Side-chain swaps in a nanobody against a YCII-related protein

The target was a YCII-related domain-containing protein from Lonsdalea britannica, possibly one domain of it: MGIYIVRMDHPDGTGWNTHVAEHVRYLQGLIKAGRLIASGLLKETPLRAGFLIFSAATLDEVKAMIHGDPFTRENLIVRLDIQLWDPLFGQLADLSSQNIPAELQ

The starting binder was this nanobody (VHH): EVQLQESGGGLVQAGGSLRLSCAASGSTISSYLMGWYRQAPGKQREVVAVIASSGQAFYVDSVKGRFTISRDNAKNTVYLQMNSLKPEDTAVYYCNVMIIDKGLRFEWGKGTLVTVSS

Folding the sequences together gives this model.
């Protein structure tokens, strides 16, 4: 299992407001299933943006979960970044591989 | 630009089977994540099955064990094999391609109607 951090930017206009409730219900389902660890808004960004932390075995699994998002259905994601992440230090370290590089020991 | 055309829908009795095809043109789909959605009367489109470029498949719980998504990259085609059909499976079925190019969008087929009678 790996930890994937995801950034989504949304277009200006009414689409976000129209579909955000359905999007949140979708994310709550992923949280209950143990697939989504956290989700929230990025603040002070040029466009509305979300930040999500997924637990998944593969990048393809993350893409499949994003495929099912109402925002994807409605073409409301104008930028998408997905990155595998190792939270080595801090309050989320229990999620980490704990493969600490020698340079950080 | 990818264009998608579904075929294989029709009327079938409960317990029966259908195989849907989604032929793509305009570009190859081998590198894309592809999916099937459905829309029942009066409802929103909902995801049914997704297949990654690797061939890994993902299903919603309501169809798992009954439906199989597959791809044939040489024919530029995606399939949905639907077995043990139930009246609740009655819907227009849409193929889509997920395109990631800075943003994210679907390109959709025109849909094919599946009617499952009791």
């Amino acid at each position: 299992m790996g930890i994937y951090i995801v950034r989504m930017d949304h277009p200006d206009g009414t689409g976000w407001n129209t579909h955000v409730a359905e999007h949140v219900r979708y994310l709550q389902g992923l949280i209950k299933a143990g697939r989504l660890i956290a989700s929230g808004l990025l603040k002070e960004t040029p466009l509305r943006a979300g930040f999500l932390i997924f637990s998944a075995a593969t990048l393809d699994e993350v893409k499949a979960m994003i495929h099912g998002d109402p925002f994807t259905r409605e073409n409301l994601i104008v930028r998408l970044d997905i990155q595998l992440w190792d939270p080595l230090f801090g309050q989320l370290a229990d999620l980490s591989s704990q493969n600490i590089p020698a340079e950080l020991q | 630009e990818v264009q998608l055309q579904e075929s294989g829908g029709g009327l079938v009795q409960a317990g029966g089977s259908l195989r849907l095809s989604c032929a793509a043109s305009g570009s190859t789909i081998s590198s894309y994540l592809m999916g099937w959605y459905r829309q029942a009367p009066g409802k929103q489109r909902e995801v049914v099955a997704v297949i990654a470029s690797s061939g890994q498949a993902f299903y919603v719980d309501s169809v798992k064990g009954r439906f199989t998504i597959s791809r044939d990259n040489a024919k530029n085609t995606v399939y949905l094999q639907m077995n043990s059909l139930k009246p609740e499976d009655t819907a227009v079925y849409y193929c889509n391609v997920m395109i990631i190019d800075k943003g994210l969008r679907f390109e959709w087929g025109k849909g094919t109607l599946v009617t499952v009678s009791s």

Numbering runs sequentially along each chain and follows no antibody scheme. The site covered the target's helical residues from D60 to G68, continued through T72 and R73, and reached the loop and strand from N75 to L80. The nanobody's CDR1 and CDR2 met the first stretch, framework residues lay against the target's H67, G68 and R73, and CDR3 extended to the strand.

All structures and binding effects here were predicted from modelled interfaces, and none was measured. Each variant was built on and compared with the template, meaning the best design up to that point.

With G35L in CDR1, the target was predicted to be held far more weakly. The glycine had only grazed the target's H67, and the leucine variant could not be placed reliably. There may have been no room for a large side chain there, though the contacts could not confirm it.

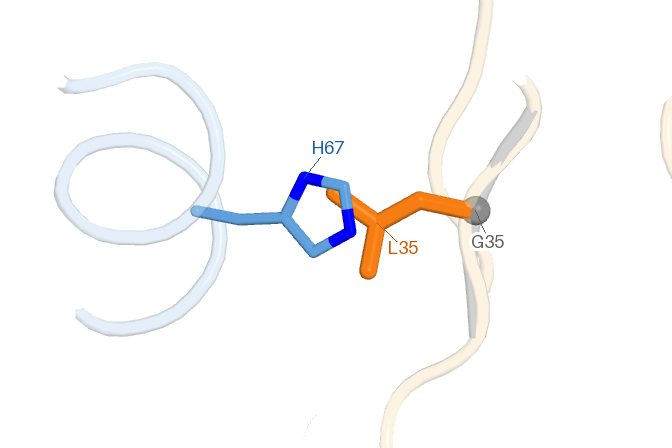
G35L near the target's H67, with the variant laid onto the earlier design's pose (old side chain gray, new one orange, target residues blue). These views use one predicted model apiece and draw its polar contacts as dashes; some don't hold up in repeat predictions, and the text doesn't count them.

S31G/L33M/I100E/D101E was predicted to bind better. In CDR1, M33 kept the leucine's contacts with the target's K63 and H67 and also reached D60. In CDR3, I100 had rested against the target's K63 and L80, whereas E100 formed a salt bridge with K63, a natural partner for an acid. Positions 31 and 101 made no lasting contact before or after. The longer reach and the charge pair were plausible contributors, but neither was tested alone. All four swaps went into the template.

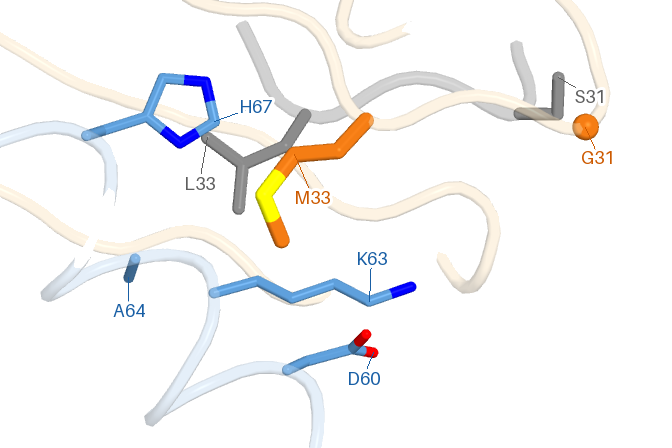
L33M and S31G, with the target's D60, K63, A64 and H67.

Compared with that template, M33T/F106I showed a loss of predicted affinity. The short threonine only brushed the target's K63 and H67 and no longer reached D60. In CDR3, I106 kept the phenylalanine's contact with the target's T72, traded H67 for R73, and made a backbone hydrogen bond to N75. Both swaps thus drew side chains away from H67, and this variant alone could not apportion the blame.

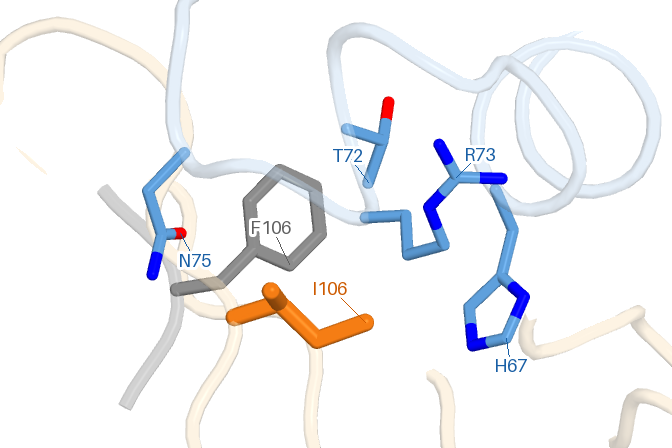
F106I, with the target's H67, T72, R73 and N75.

For A52V in CDR2, the modelled interface bound far worse. Valine touched the target's D60 just as alanine had, but the binder's M33 and F58 both lost contact with that aspartate. The branched side chain may have crowded its neighbors off the helix, though the contacts only partly explained so large a drop.

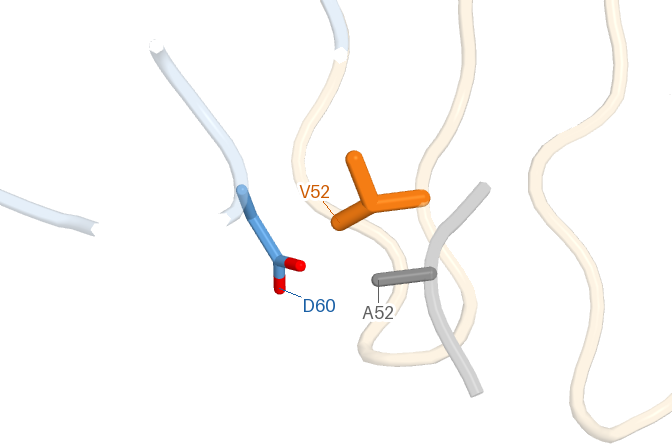
A52V beside the target's D60.

After F58I/F106Y, predicted affinity was far lower. The binder's F58 had spread over the target's D60, E61 and A64, while F106 had lain against H67 and T72. The variant gave no trustworthy structure, so I could not tell whether removing one ring or adding a hydroxyl to the other mattered more.

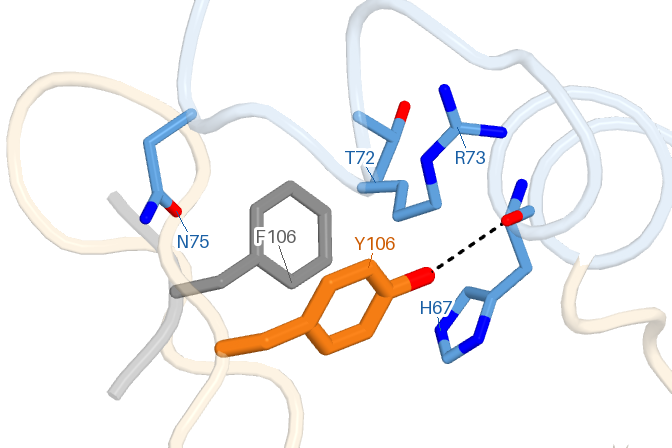
F106Y, with the target's H67, T72, R73 and N75.

With Q56I/F106I, the target was expected to be held about as tightly, and the template stayed. In CDR2, Q56 had skimmed the target's T58 and D60, and isoleucine made no lasting contact. I106 again lay against the target's T72 and R73, with a backbone hydrogen bond to N75. Since F106I was tolerated here, M33T became the likelier cause of the earlier loss, unless Q56I was compensating.

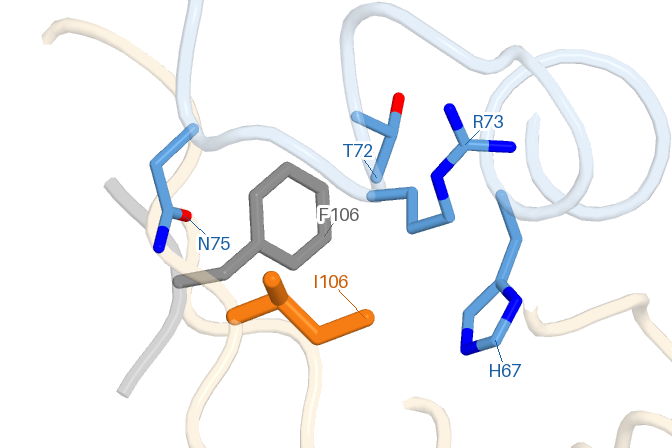
F106I among the target's H67, T72, R73 and N75.

E100F/L104R was predicted to bind far worse. F100 touched the target's L80 but gave up the salt bridge to K63. In CDR3, L104 had nestled against the target's I77, V78, R79 and L80, with a backbone hydrogen bond to V78, and arginine kept none of this. A charged group probably suited that largely greasy patch poorly, although the lost salt bridge could also have counted.

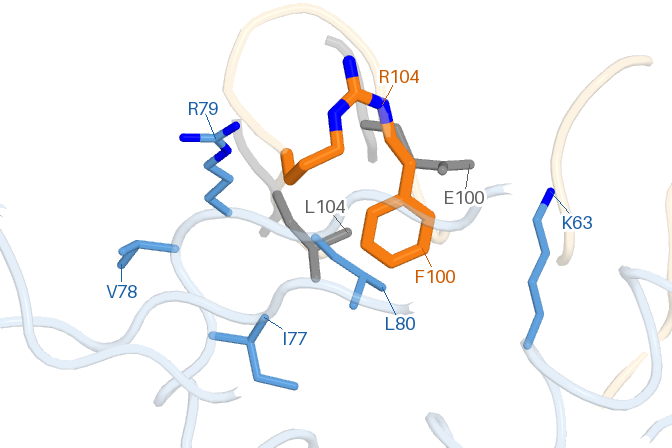
L104R and E100F, with the target's K63, I77, V78, R79 and L80.

Relative to the template, A52K/L104D showed a large loss of predicted affinity, and no dependable binding arrangement emerged. A lysine near the target's D60 might look attractive, but even valine had been poorly tolerated at 52. Aspartate, meanwhile, put a charge where leucine had met the target's I77 and L80. Either could have been enough.

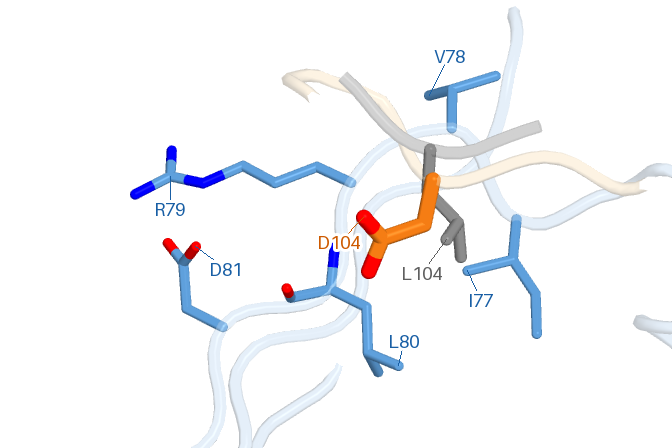
L104D by the target's I77, V78, R79, L80 and D81, with the variant laid onto the earlier design's pose.

For G103D in CDR3, the modelled interface bound about the same, and the swap was not kept. Glycine and aspartate both made only glancing contact with the target's V78. The acid presumably stayed exposed to solvent, where it would gain or cost little.

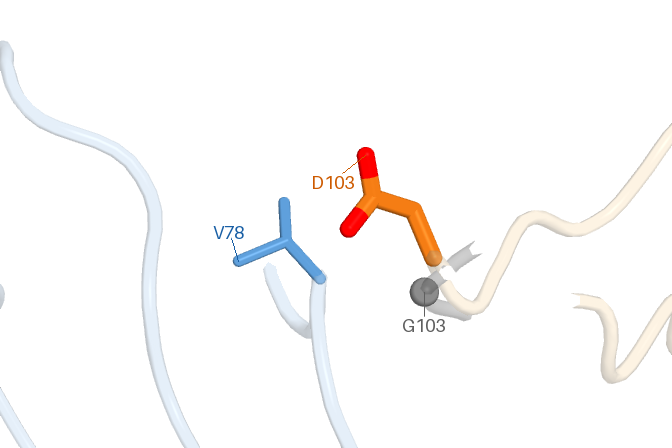
G103D beside the target's V78.

After V50N/K102R, predicted affinity was higher. In CDR2, V50 had simply leaned on the target's A64 and H67. Asparagine kept those contacts and added hydrogen bonds to the A64 backbone and to H67, its amide serving polar groups that valine could not. In CDR3, K102 had made no lasting contact, and arginine just grazed the target's V78. Both swaps joined the template.

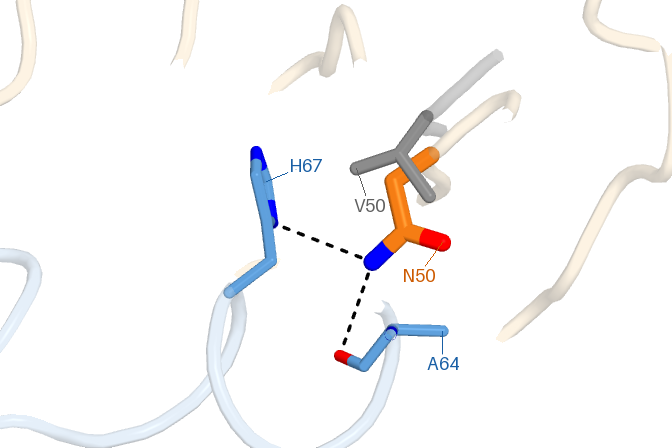
V50N, with the target's A64 and H67.

With the reversal N50V, the target was predicted to be held more weakly. Valine still touched the target's A64 and H67, but the asparagine's hydrogen bonds were gone, as was the one from the binder's S54 to the target's D60. Because R102 remained, this variant isolated position 50 and showed that the predictions preferred asparagine, probably for its hydrogen bonding.

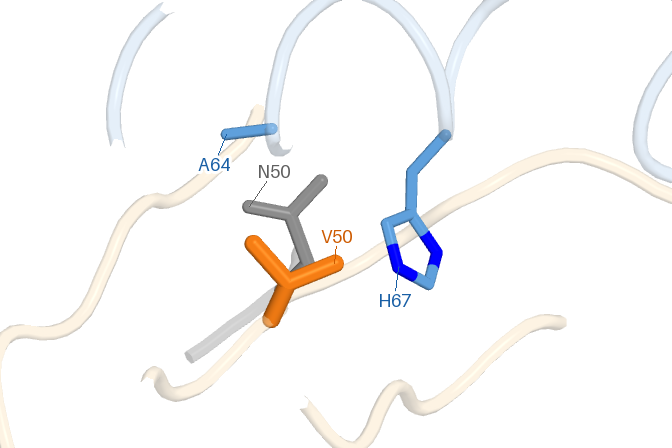
N50V, with the target's A64 and H67.

N50V/Q56S/E100D/L104A was predicted to bind far worse. Besides the hydrogen bonds at 50, it lost one from the binder's Q56 to the target's T58. D100 kept the salt bridge to the target's K63 but not the glutamate's close packing. A104 touched the target's L80 and bonded to its backbone, while losing T72 and I77. The drop exceeded that of N50V alone, so the other shortened side chains likely added to it.

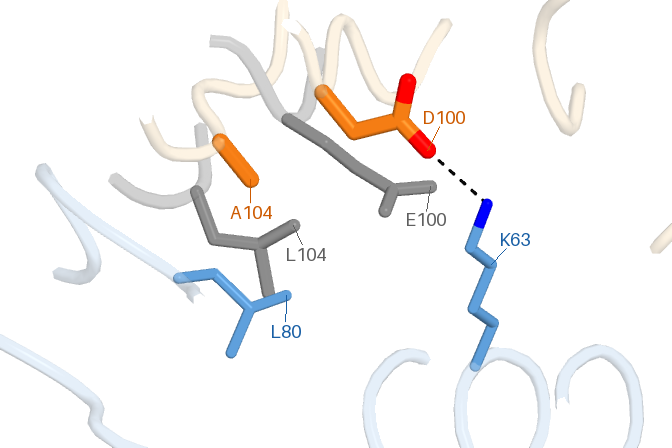
L104A and E100D by the target's K63 and L80, with the old binder laid onto the new pose.

Compared with the template, M33S showed a large loss of predicted affinity. Methionine had spanned the target's K63, A64 and H67, whereas serine reached only H67, though it did hydrogen-bond there. The binder's Y37 also stopped packing against that histidine, and N50 against the target's A64. As with threonine, a short polar side chain apparently could not replace a long hydrophobic one lying across the helix.

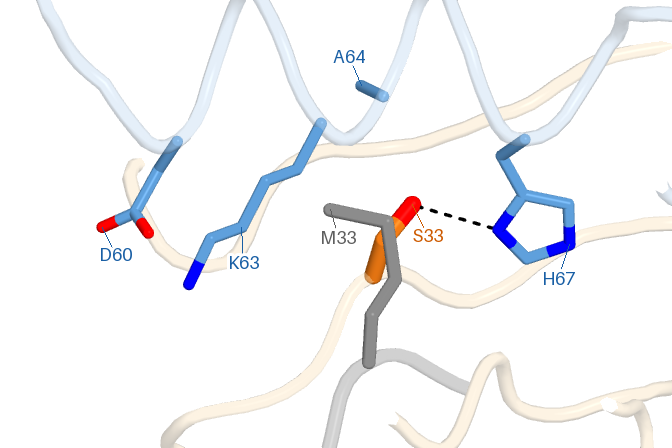
M33S, with the target's D60, K63, A64 and H67.

For G35R/N50A/G103E/F106W, the modelled interface bound far worse, and the binder had no reliable placement. The swaps put a long charged side chain near the target's H67, removed the amide at 50, added an acid near the strand and enlarged the ring by T72 and R73. Given G35L, position 35 was a reasonable suspect, but nothing singled it out.

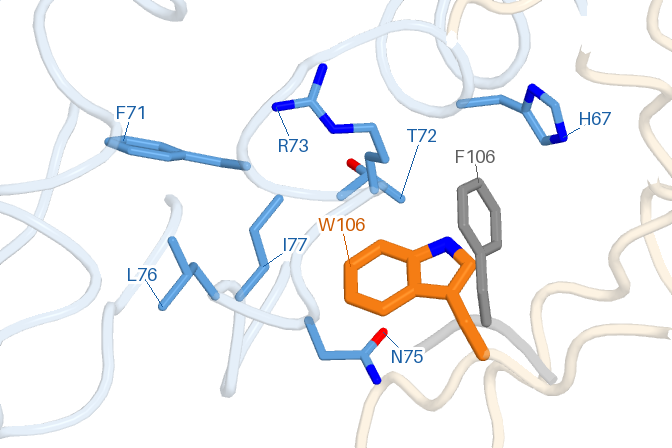
F106W by the target's H67, F71, T72, R73, N75, L76 and I77, with the variant laid onto the earlier design's pose.

After S54T/M98I/G103A/F106L, predicted affinity was far lower. T54 still hydrogen-bonded to the target's D60, I98 still touched H67, and A103 sat more firmly against V78 than glycine had. L106 lost the target's R73 but kept H67, T72 and the backbone bond to N75. These small changes in contact did not explain the result.

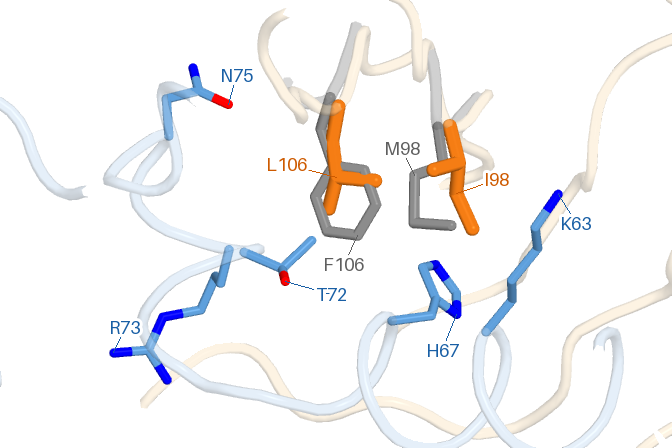
F106L and M98I, with the target's K63, H67, T72, R73 and N75.

With F106L alone, the target was predicted to be held more tightly, and the swap entered the template. Leucine gave up the ring's contacts with the target's H67 and R73 but kept T72 and the backbone bond to N75, which the binder's R105 now also touched. The smaller side chain may have let CDR3 settle more comfortably. This also suggested that the preceding loss came from S54T, M98I or G103A, or from the combination.

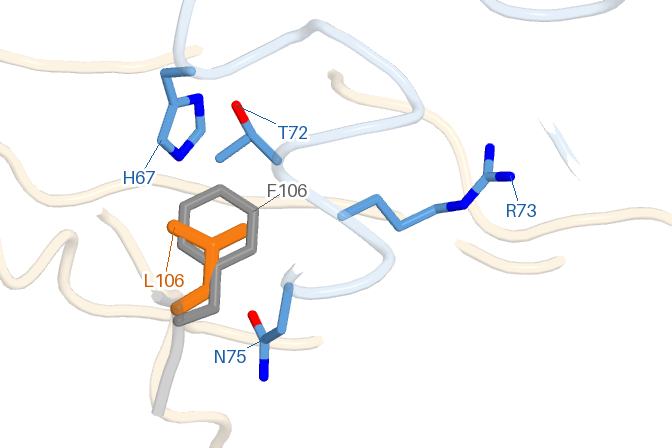
F106L, with the target's H67, T72, R73 and N75.

L104A/L106Y was predicted to bind far worse. Alanine only skimmed the target's I77 and L80, losing the leucine's contact with T72 and its backbone bond to I77. Tyrosine reached the target's H67 and T72 but lost the backbone bond to N75, and the binder's R105 left N75 too. CDR3 seemed to have loosened along this edge, though the two effects could not be separated.

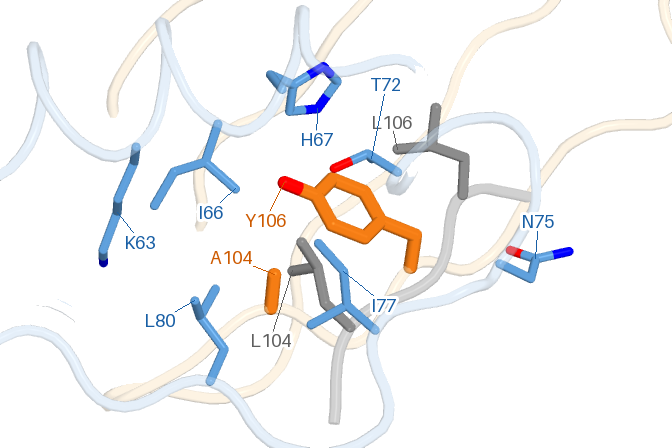
L106Y and L104A, with the target's K63, I66, H67, T72, N75, I77 and L80.

Relative to the template, N50W showed a large loss of predicted affinity. Tryptophan still touched the target's A64 and H67 and bonded to the A64 backbone, but the hydrogen bond to H67 disappeared, as did that from the binder's Q56 to the target's T58. Valine had also lacked the H67 bond and cost less, so the indole's bulk probably added to the penalty.

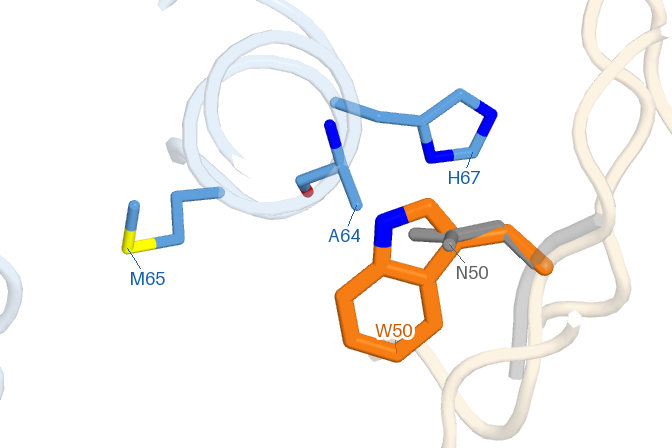
N50W, with the target's A64, M65 and H67.

The best design overall carried S31G/L33M/V50N/I100E/D101E/K102R/F106L. It had a confidently modelled interface and was predicted to bind far better than the starting nanobody: EVQLQESGGGLVQAGGSLRLSCAASGSTISGYMMGWYRQAPGKQREVVANIASSGQAFYVDSVKGRFTISRDNAKNTVYLQMNSLKPEDTAVYYCNVMIEERGLRLEWGKGTLVTVSS

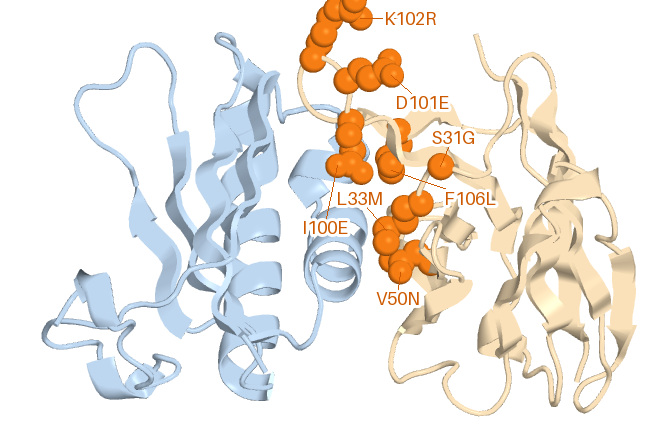
The final complex, with the target pale blue, the binder pale orange and side chains that differ from the start as orange spheres.

On the target's helix, the predictions favored surrounding H67 with both hydrophobic and polar partners. That meant a long hydrophobic side chain such as methionine at binder position 33, and a compact hydrogen-bonding asparagine at 50 serving both H67 and the A64 backbone. The binder's Y37, N96 and M98 completed that cluster. Glutamate at 100 paired with the target's K63, though its benefit was never isolated. Around the target's D60, the favored binder kept a small A52, a hydrogen-bonding S54 and the F58 ring.

Toward the strand, the predictions favored leucine at binder position 104, against the target's I77 and L80, and leucine at 106, against T72, with backbone hydrogen bonds to I77 and N75. Framework residues covered the target's R73, and binder position 103 tolerated an acid without gain.

The clearest things to avoid, by these predictions, were bulk at binder positions 35, 50 and 52 and a short polar residue at 33. Charged or small residues at 104, and tyrosine or tryptophan at 106, appeared only in variants predicted to bind far worse, but always alongside other swaps, so those warnings were less certain.